The target was a bacterial MoaF-like domain-containing protein, with this sequence: MPLQAILHTVIFRSRGIEMVAQATSPLDVGQVLEISFQPFTPRMTIHSEWELTVEIVSGDNVGFSDRVEYEAVAIRDNLVLLSWQEHIGSTIVHVLDFHSGEAHTVVTPDEGDVMRLKGCIENK

Its binding site spanned several strands and their neighbouring loops, mixing hydrophobic side chains with polar and acidic ones. The starting binder was a nanobody (VHH): EVQLQASGGGLVQAGGSLRLSCAASRSLSSLPLMGWYRQAPGKQRELVASILRDGTTNYPDSVKGRFAISRDNAENTVYLQMNSLKPEDTAVYYCNTLFAGVASFWGQGTQVTVSS

Computed backbone of the complex, before any changes:
């Protein structure tokens, strides 16, 4: 059985296929971002091209944190699509506009309604 | 919507132990995260323990090794065992459940007072 036939059959491995185009993250290792939403502030600490920690640093849920695998796509200069899934099952999508300093965020909880938020980006 | 009822607070001597309970209005298996927070007068509310649906726990350094969160799915109840209590543990303790970093439901608080 030729190896090429086996590799063709398994090309639908989700993680390996999806990430080949994203070898370089538009976010810098060691970068710390906060987004000030009205009711709360998450802080993201970039550990690598594919891992970050999100921590709630203000609001009702201060102390919640999660180390997650993220994907970041530079849509264009100063415009980044940043996303991850949390261990509690929520999916987080940020559109970060570094030119305006605005973030547009969608949170899809494991259960409950989708949440749409707008906030201000702060470098730390 | 989820309703939570915290109980078991009281007055205890330093070095003593206390166990808090948080009864939930729905199955714990349907709640992705349960947590205990505390708030002392003039301070912000802070996390003291959390437990994921899969049983993974988390604690800040200030209580690690002294506090233990657990759950009983049959009784729909989450517990906080507090050992080696110190006066600085004096606070109102709250339980919550969290579906996202911004989407949570909270119980009423229960007062814990640790005397020297």
């Amino acid at each position: 059985m030729p190896l090429q036939a086996i590799l063709h059959t398994v090309i639908f491995r989700s993680r390996g296929i999806e990430m080949v185009a994203q070898a370089t993250s538009p976010l810098d290792v060691g970068q710390v971002l906060e987004i000030s939403f009205q009711p709360f502030t998450p802080r993201m600490t970039i550990h690598s091209e594919w891992e970050l920690t999100v921590e709630i640093v203000s609001g009702d849920n201060v102390g919640f944190s999660d180390r997650v695998e993220y994907e970041a796509v530079a849509i264009r200069d100063n415009l980044v699509l940043l996303s991850w899934q949390e261990h509690i099952g929520s999916t987080i999508v940020h559109v970060l506009d570094f030119h305006s300093g605005e973030a547009h965020t969608v949170v899809t909880p494991d259960e409950g309604d989708v949440m749409r938020l707008k906030g201000c980006i702060e470098n730390k | 919507e989820v309703q939570l009822q915290a109980s078991g607070g009281g007055l205890v001597q330093a070095g003593g132990s206390l166990r808090l309970s948080c009864a939930a209005s729905r199955s714990l298996s349907s709640l992705p995260l349960m947590g205990w927070y505390r708030q002392a007068p003039g301070k912000q509310r802070e996390l003291v323990a959390s437990i994921l649906r899969d049983g993974t726990t988390n604690y800040p350094d200030s209580v690690k090794g002294r506090f233990a969160i657990s759950r009983d799915n049959a009784e729909n109840t989450v517990y906080l065992q507090m050992n080696s209590l110190k006066p600085e543990d004096t606070a109102v303790y709250y339980c919550n459940t969290l579906f996202a970093g911004v989407a949570s439901f909270w119980g009423q608080g229960t007062q814990v007072t640790v005397s020297s």

All structures and outcomes here were computed, and no affinity was measured. Residues were numbered sequentially along each chain, not by an antibody scheme. Each mutant was built on the incumbent, the best design so far, and compared with it.

Were the binder to take on L98K/A100F, the predicted result would be a large loss of binding. In CDR3, Leu98 had packed on target Asn61 and Phe64, and Ala100 on target Pro109. The mutant could not be placed reliably, so neither the new charge nor the added bulk could be singled out.

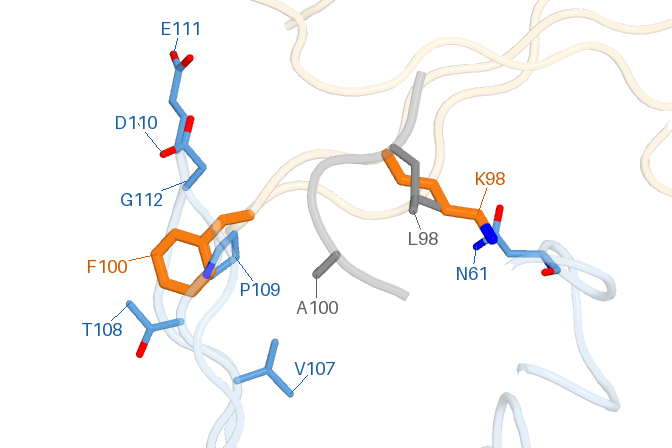
L98K/A100F laid onto the earlier pose near target Asn61 and Pro109, with old side chains gray, new ones orange and target residues blue. Only one of the repeated predictions is pictured each time, with dashes for its possible hydrogen bonds; the text goes by what most predictions agree on, which may be fewer bonds.

Scoring of L52F/V102I placed its predicted binding far below the incumbent's. Leu52 in CDR2 had rested on target Ile88, and Val102 in CDR3 on target Phe40 and Met115. Both changes added hydrophobic bulk, so crowding was plausible, but no dependable pose emerged to show it.

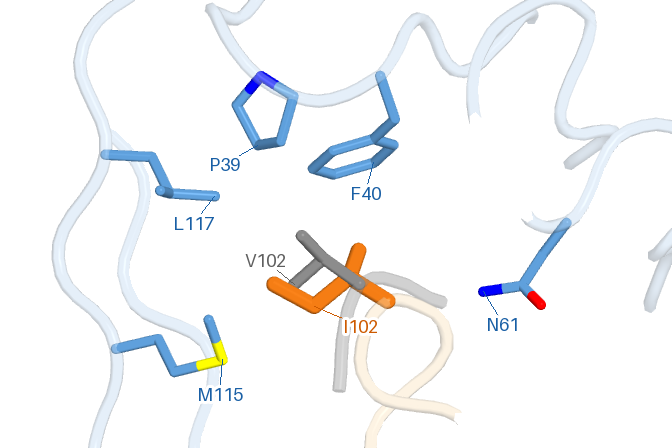
V102I with target Phe40, Met115 and Leu117.

The R26H/S30H mutant probably bound less strongly, by prediction. In CDR1, Arg26 had formed a salt bridge with target Glu111, whereas His26 made no lasting contact. His30 hydrogen-bonded to that glutamate, which Ser30 had only grazed, but a mostly neutral histidine was perhaps a poor substitute for the charge pair.

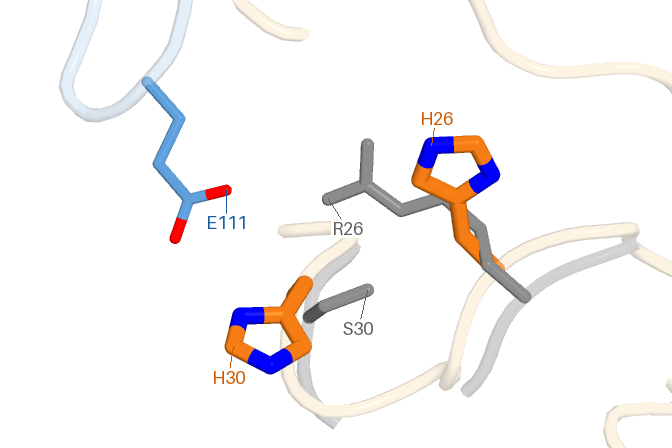
R26H/S30H with target Glu111.

One would expect L52D/L98R to bind much more weakly than the incumbent. Both binder leucines had lain against hydrophobic target residues, Ile88 and Phe64 respectively. Charges would be costly to bury there, though the mutant's placement was too uncertain to confirm this.

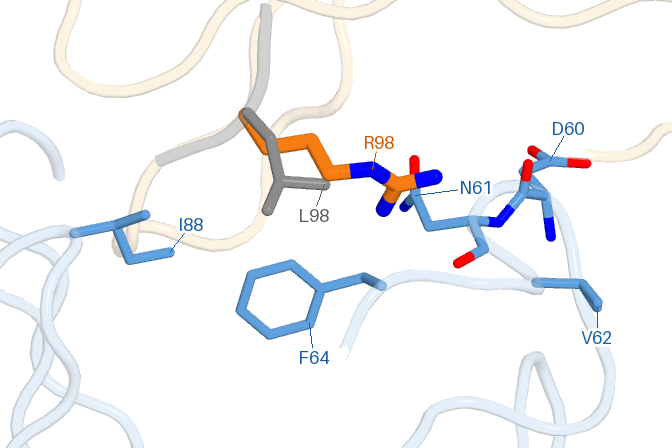
L98R laid onto the earlier pose near target Asn61, Phe64 and Ile88.

Taken on its own, S104T appeared to disfavor predicted binding strongly. Ser104 in CDR3 had hydrogen-bonded to target Asn61. Threonine kept the hydroxyl and added only a methyl branch, yet no credible pose was found, and the contacts did not explain so large an effect.

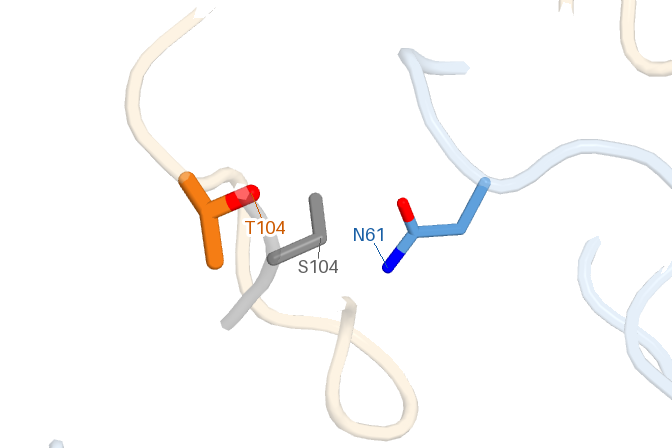
S104T with target Asn61.

Grafting L33F/G101W onto the incumbent improved its predicted grip. Phe33 in CDR1 kept the leucine's target partners, Phe64 and Ile88. Gly101 in CDR3 had offered only a backbone hydrogen bond to target Asn61. Trp101 kept it, added another to target Glu86, and packed into a largely hydrophobic pocket including target Phe40, Ile56, Phe64, Trp84 and Val107. Binder framework residues Gln44 and Leu47 also engaged target Val62, while binder Leu98 and Ser104 loosened from Asn61. Filling the pocket may have helped, but the changes were not separated. Both were carried forward in the new incumbent.

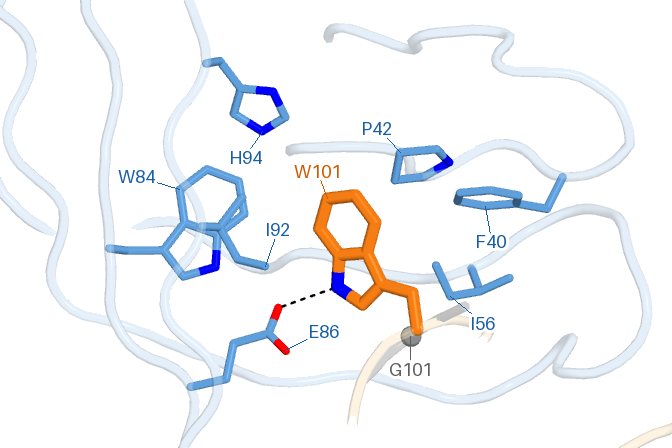
G101W with target Phe40, Ile56, Trp84 and Glu86.

With P32L/S104N, the predicted result was a loss of binding. In CDR1, Leu32 kept the proline's packing on target Ile88 and also reached target Asp110, which gained a backbone hydrogen bond with binder Phe99. Asn104, like the serine, only brushed target Asn61. These contacts did not account for the decline, though losing proline's rigidity may have mattered.

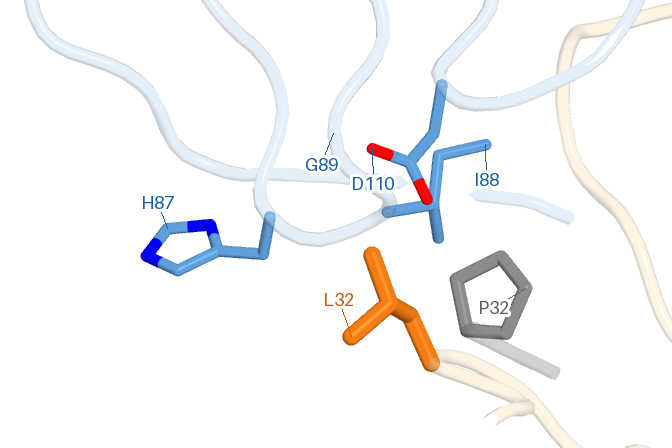
P32L with target His87, Ile88 and Asp110.

Scoring put R26L/A100S below the incumbent in predicted binding. Leu26 gave up the salt bridge to target Glu111, while Ser100 still packed on target Pro109. The binder gained hydrogen bonds to target Ser90 and Asn61, but lost its hold on target Val62 and the packing of its Phe99 on Glu111. This second loss involving Arg26 suggested that its charge was useful.

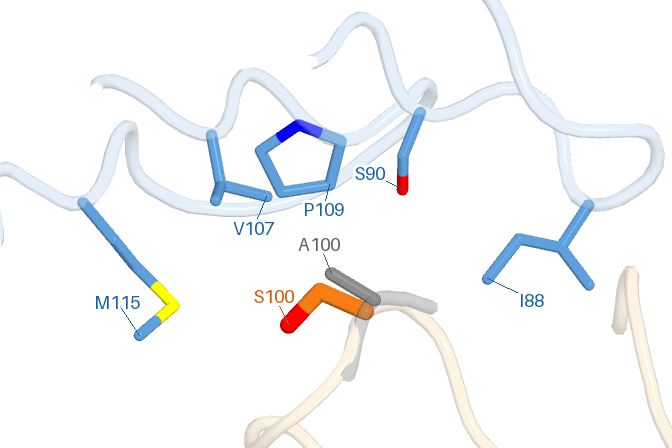
A100S with target Ser90, Val107 and Pro109.

The F33Y/F99D mutant probably bound far less strongly in the model. Tyr33 kept the packing on target Phe64 and Ile88. In CDR3, Phe99 had lain against target Glu111, whereas Asp99 made only a backbone hydrogen bond to target Ser90. Binder Arg26 lost its salt bridge, and framework contacts with target Asn61 and Val62 thinned. An acid beside an acidic loop may have been repelled.

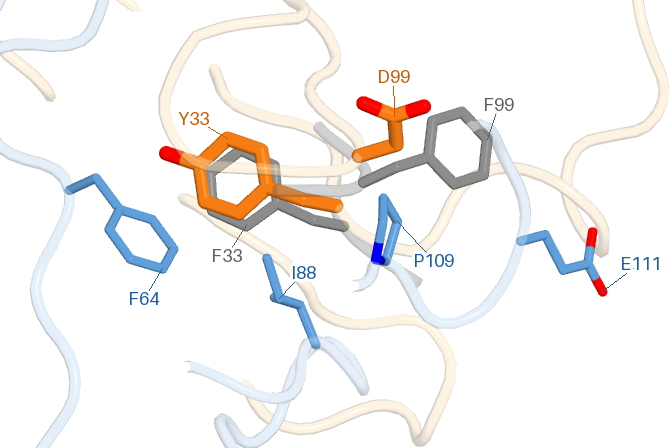
F33Y/F99D with target Phe64, Ile88 and Glu111.

One would expect L98V to bind more weakly than the incumbent. Val98 still touched target Phe64, as the leucine had, but binder Trp101 lost contact with target His94. The shorter, β-branched side chain may have filled the space less well and shifted CDR3.

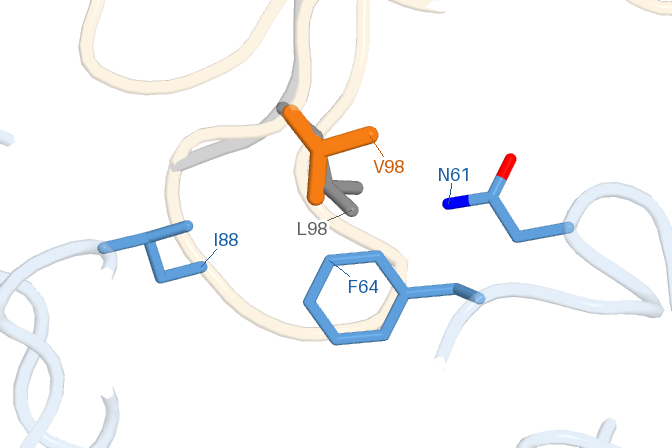
L98V with target Asn61, Phe64 and Ile88.

Taken together, P32V/A100T appeared to disfavor predicted binding. Val32 stayed on target Ile88, and Thr100 added target Met115 to the alanine's contact with Pro109. Despite some gains elsewhere, binder Asn96 lost its hydrogen bond to target Asn61, and packing on target Val54 and Val62 lapsed. Either change could have disturbed the fit.

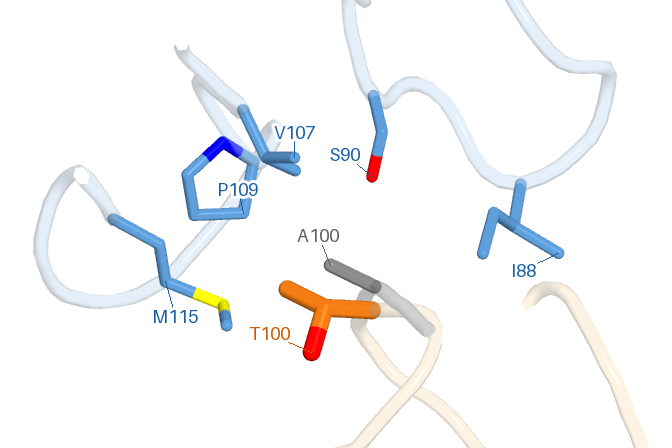
A100T with target Val107, Pro109 and Met115.

Grafting on F33M/A100S left the predicted grip about unchanged, and the incumbent was retained. Met33 covered target Phe64 and Ile88 as the ring had, while Ser100 only skimmed target Pro109 and its surroundings. The binder lost its contacts with target Val62, gained a hydrogen bond to target Ser90 and switched partners at target Asn61. Both changes seemed tolerable, unless their effects cancelled.

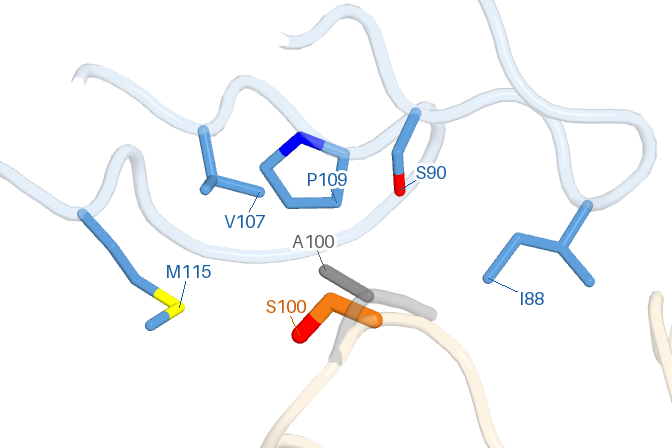
A100S with target Ile88, Pro109 and Met115.

Were the binder to take on R53I/A100I, a large loss of binding would be predicted. Arg53 in CDR2, salt-bridged to target Asp110 at the start, only grazed it in the incumbent, and Ala100 sat against target Pro109. The mutant had no trustworthy pose. Like the earlier phenylalanine, isoleucine may have been too large for position 100, though the lost charge could also have contributed.

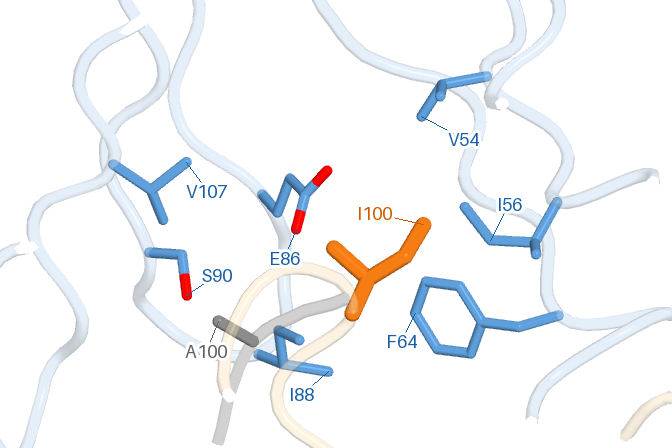
A100I with target Ile88, Ser90 and Val107.

Scoring of W101V placed its predicted binding far above the incumbent's. Val101 gave up the tryptophan's hydrogen bonds and its reach to target Trp84, Ile92 and His94, packing instead on target Phe40, Ile56, Asn61 and Phe64. Binder Tyr37 gained a hydrogen bond to Asn61, while target Asp110 gained packing from binder Pro32 and a backbone hydrogen bond with binder Phe99. A compact side chain apparently covered the pocket's hydrophobic rim while letting the rest of the binder settle better. This mutant became the incumbent.

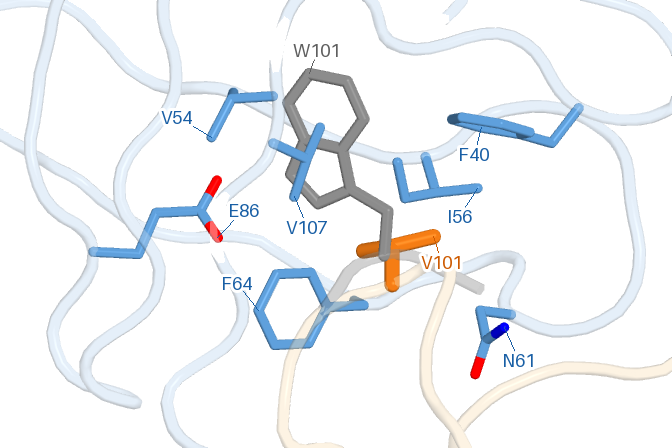
W101V with target Phe40, Ile56, Asn61 and Phe64.

The F33M/F99R mutant probably bound much less strongly, as modelled. Met33 again packed on target Phe64 and Ile88. Arg99 formed a salt bridge with target Glu111 but lost the phenylalanine's packing and backbone hydrogen bond at target Asp110. Binder Pro32 and Ala103 also slipped off that loop. Methionine had seemed tolerable earlier, so suspicion fell on position 99, where neither charge appeared to replace the ring.

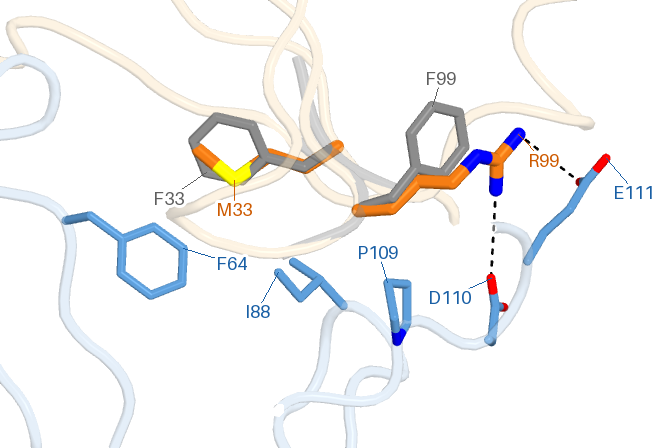
F33M/F99R with target Phe64, Asp110 and Glu111.

One would expect L52F to bind more weakly than the incumbent. Leu52 had only lightly met target His87 and Ile88, whereas Phe52 packed on both and on target Phe64. However, binder Pro32 lost contact with target Asp110, suggesting that the larger ring nudged the binder out of position.

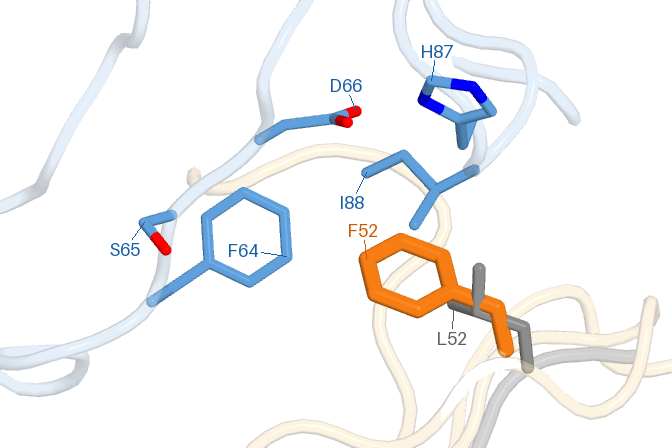
L52F with target Phe64, His87 and Ile88.

The best design overall carried L33F/G101V relative to the start, with much better predicted binding and a confidently modelled interface: EVQLQASGGGLVQAGGSLRLSCAASRSLSSLPFMGWYRQAPGKQRELVASILRDGTTNYPDSVKGRFAISRDNAENTVYLQMNSLKPEDTAVYYCNTLFAVVASFWGQGTQVTVSS

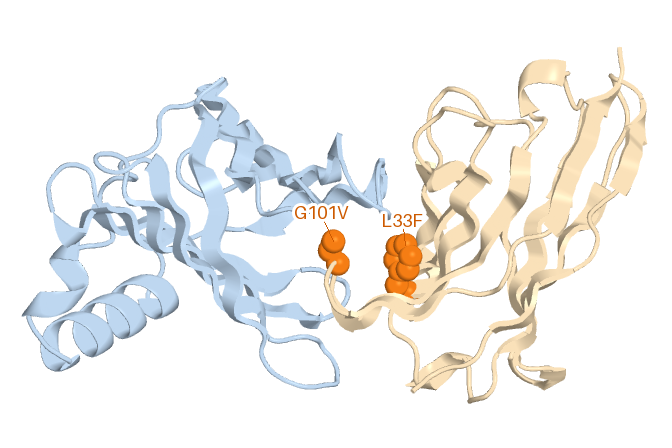
The final complex, with the target pale blue, the binder pale orange and the side chains that differ from the start as orange spheres.

The predictions favored a binder with a hydrophobic centre and a close fit to the loops on either side. Binder position 101 did best with a compact valine against target Phe40, Ile56 and Phe64, beside Val102 on target Phe40, Val107 and Met115. Target Phe64 and Ile88 suited nonpolar partners: leucine at binder position 98, proline at 32, and phenylalanine or possibly methionine at 33. The acidic target loop was held by binder Arg26 at Glu111, Arg53 at Asp110 and Phe99 against both, with a small residue at 100 beside target Pro109. Binder Tyr37 and Asn96 hydrogen-bonded to target Asn61, while framework Gln44, Leu47 and Trp106 supported the same stretch.

The predictions argued against shortening binder position 98, phenylalanine at 52 and, on the starting design, threonine at 104. On evidence from paired changes only, they also disfavored charges at 98 or 99, bulk at 100, and replacing Arg26 or Pro32. Extra contacts at one position were no guarantee of better predicted binding, which seemed to depend on how the whole binder sat.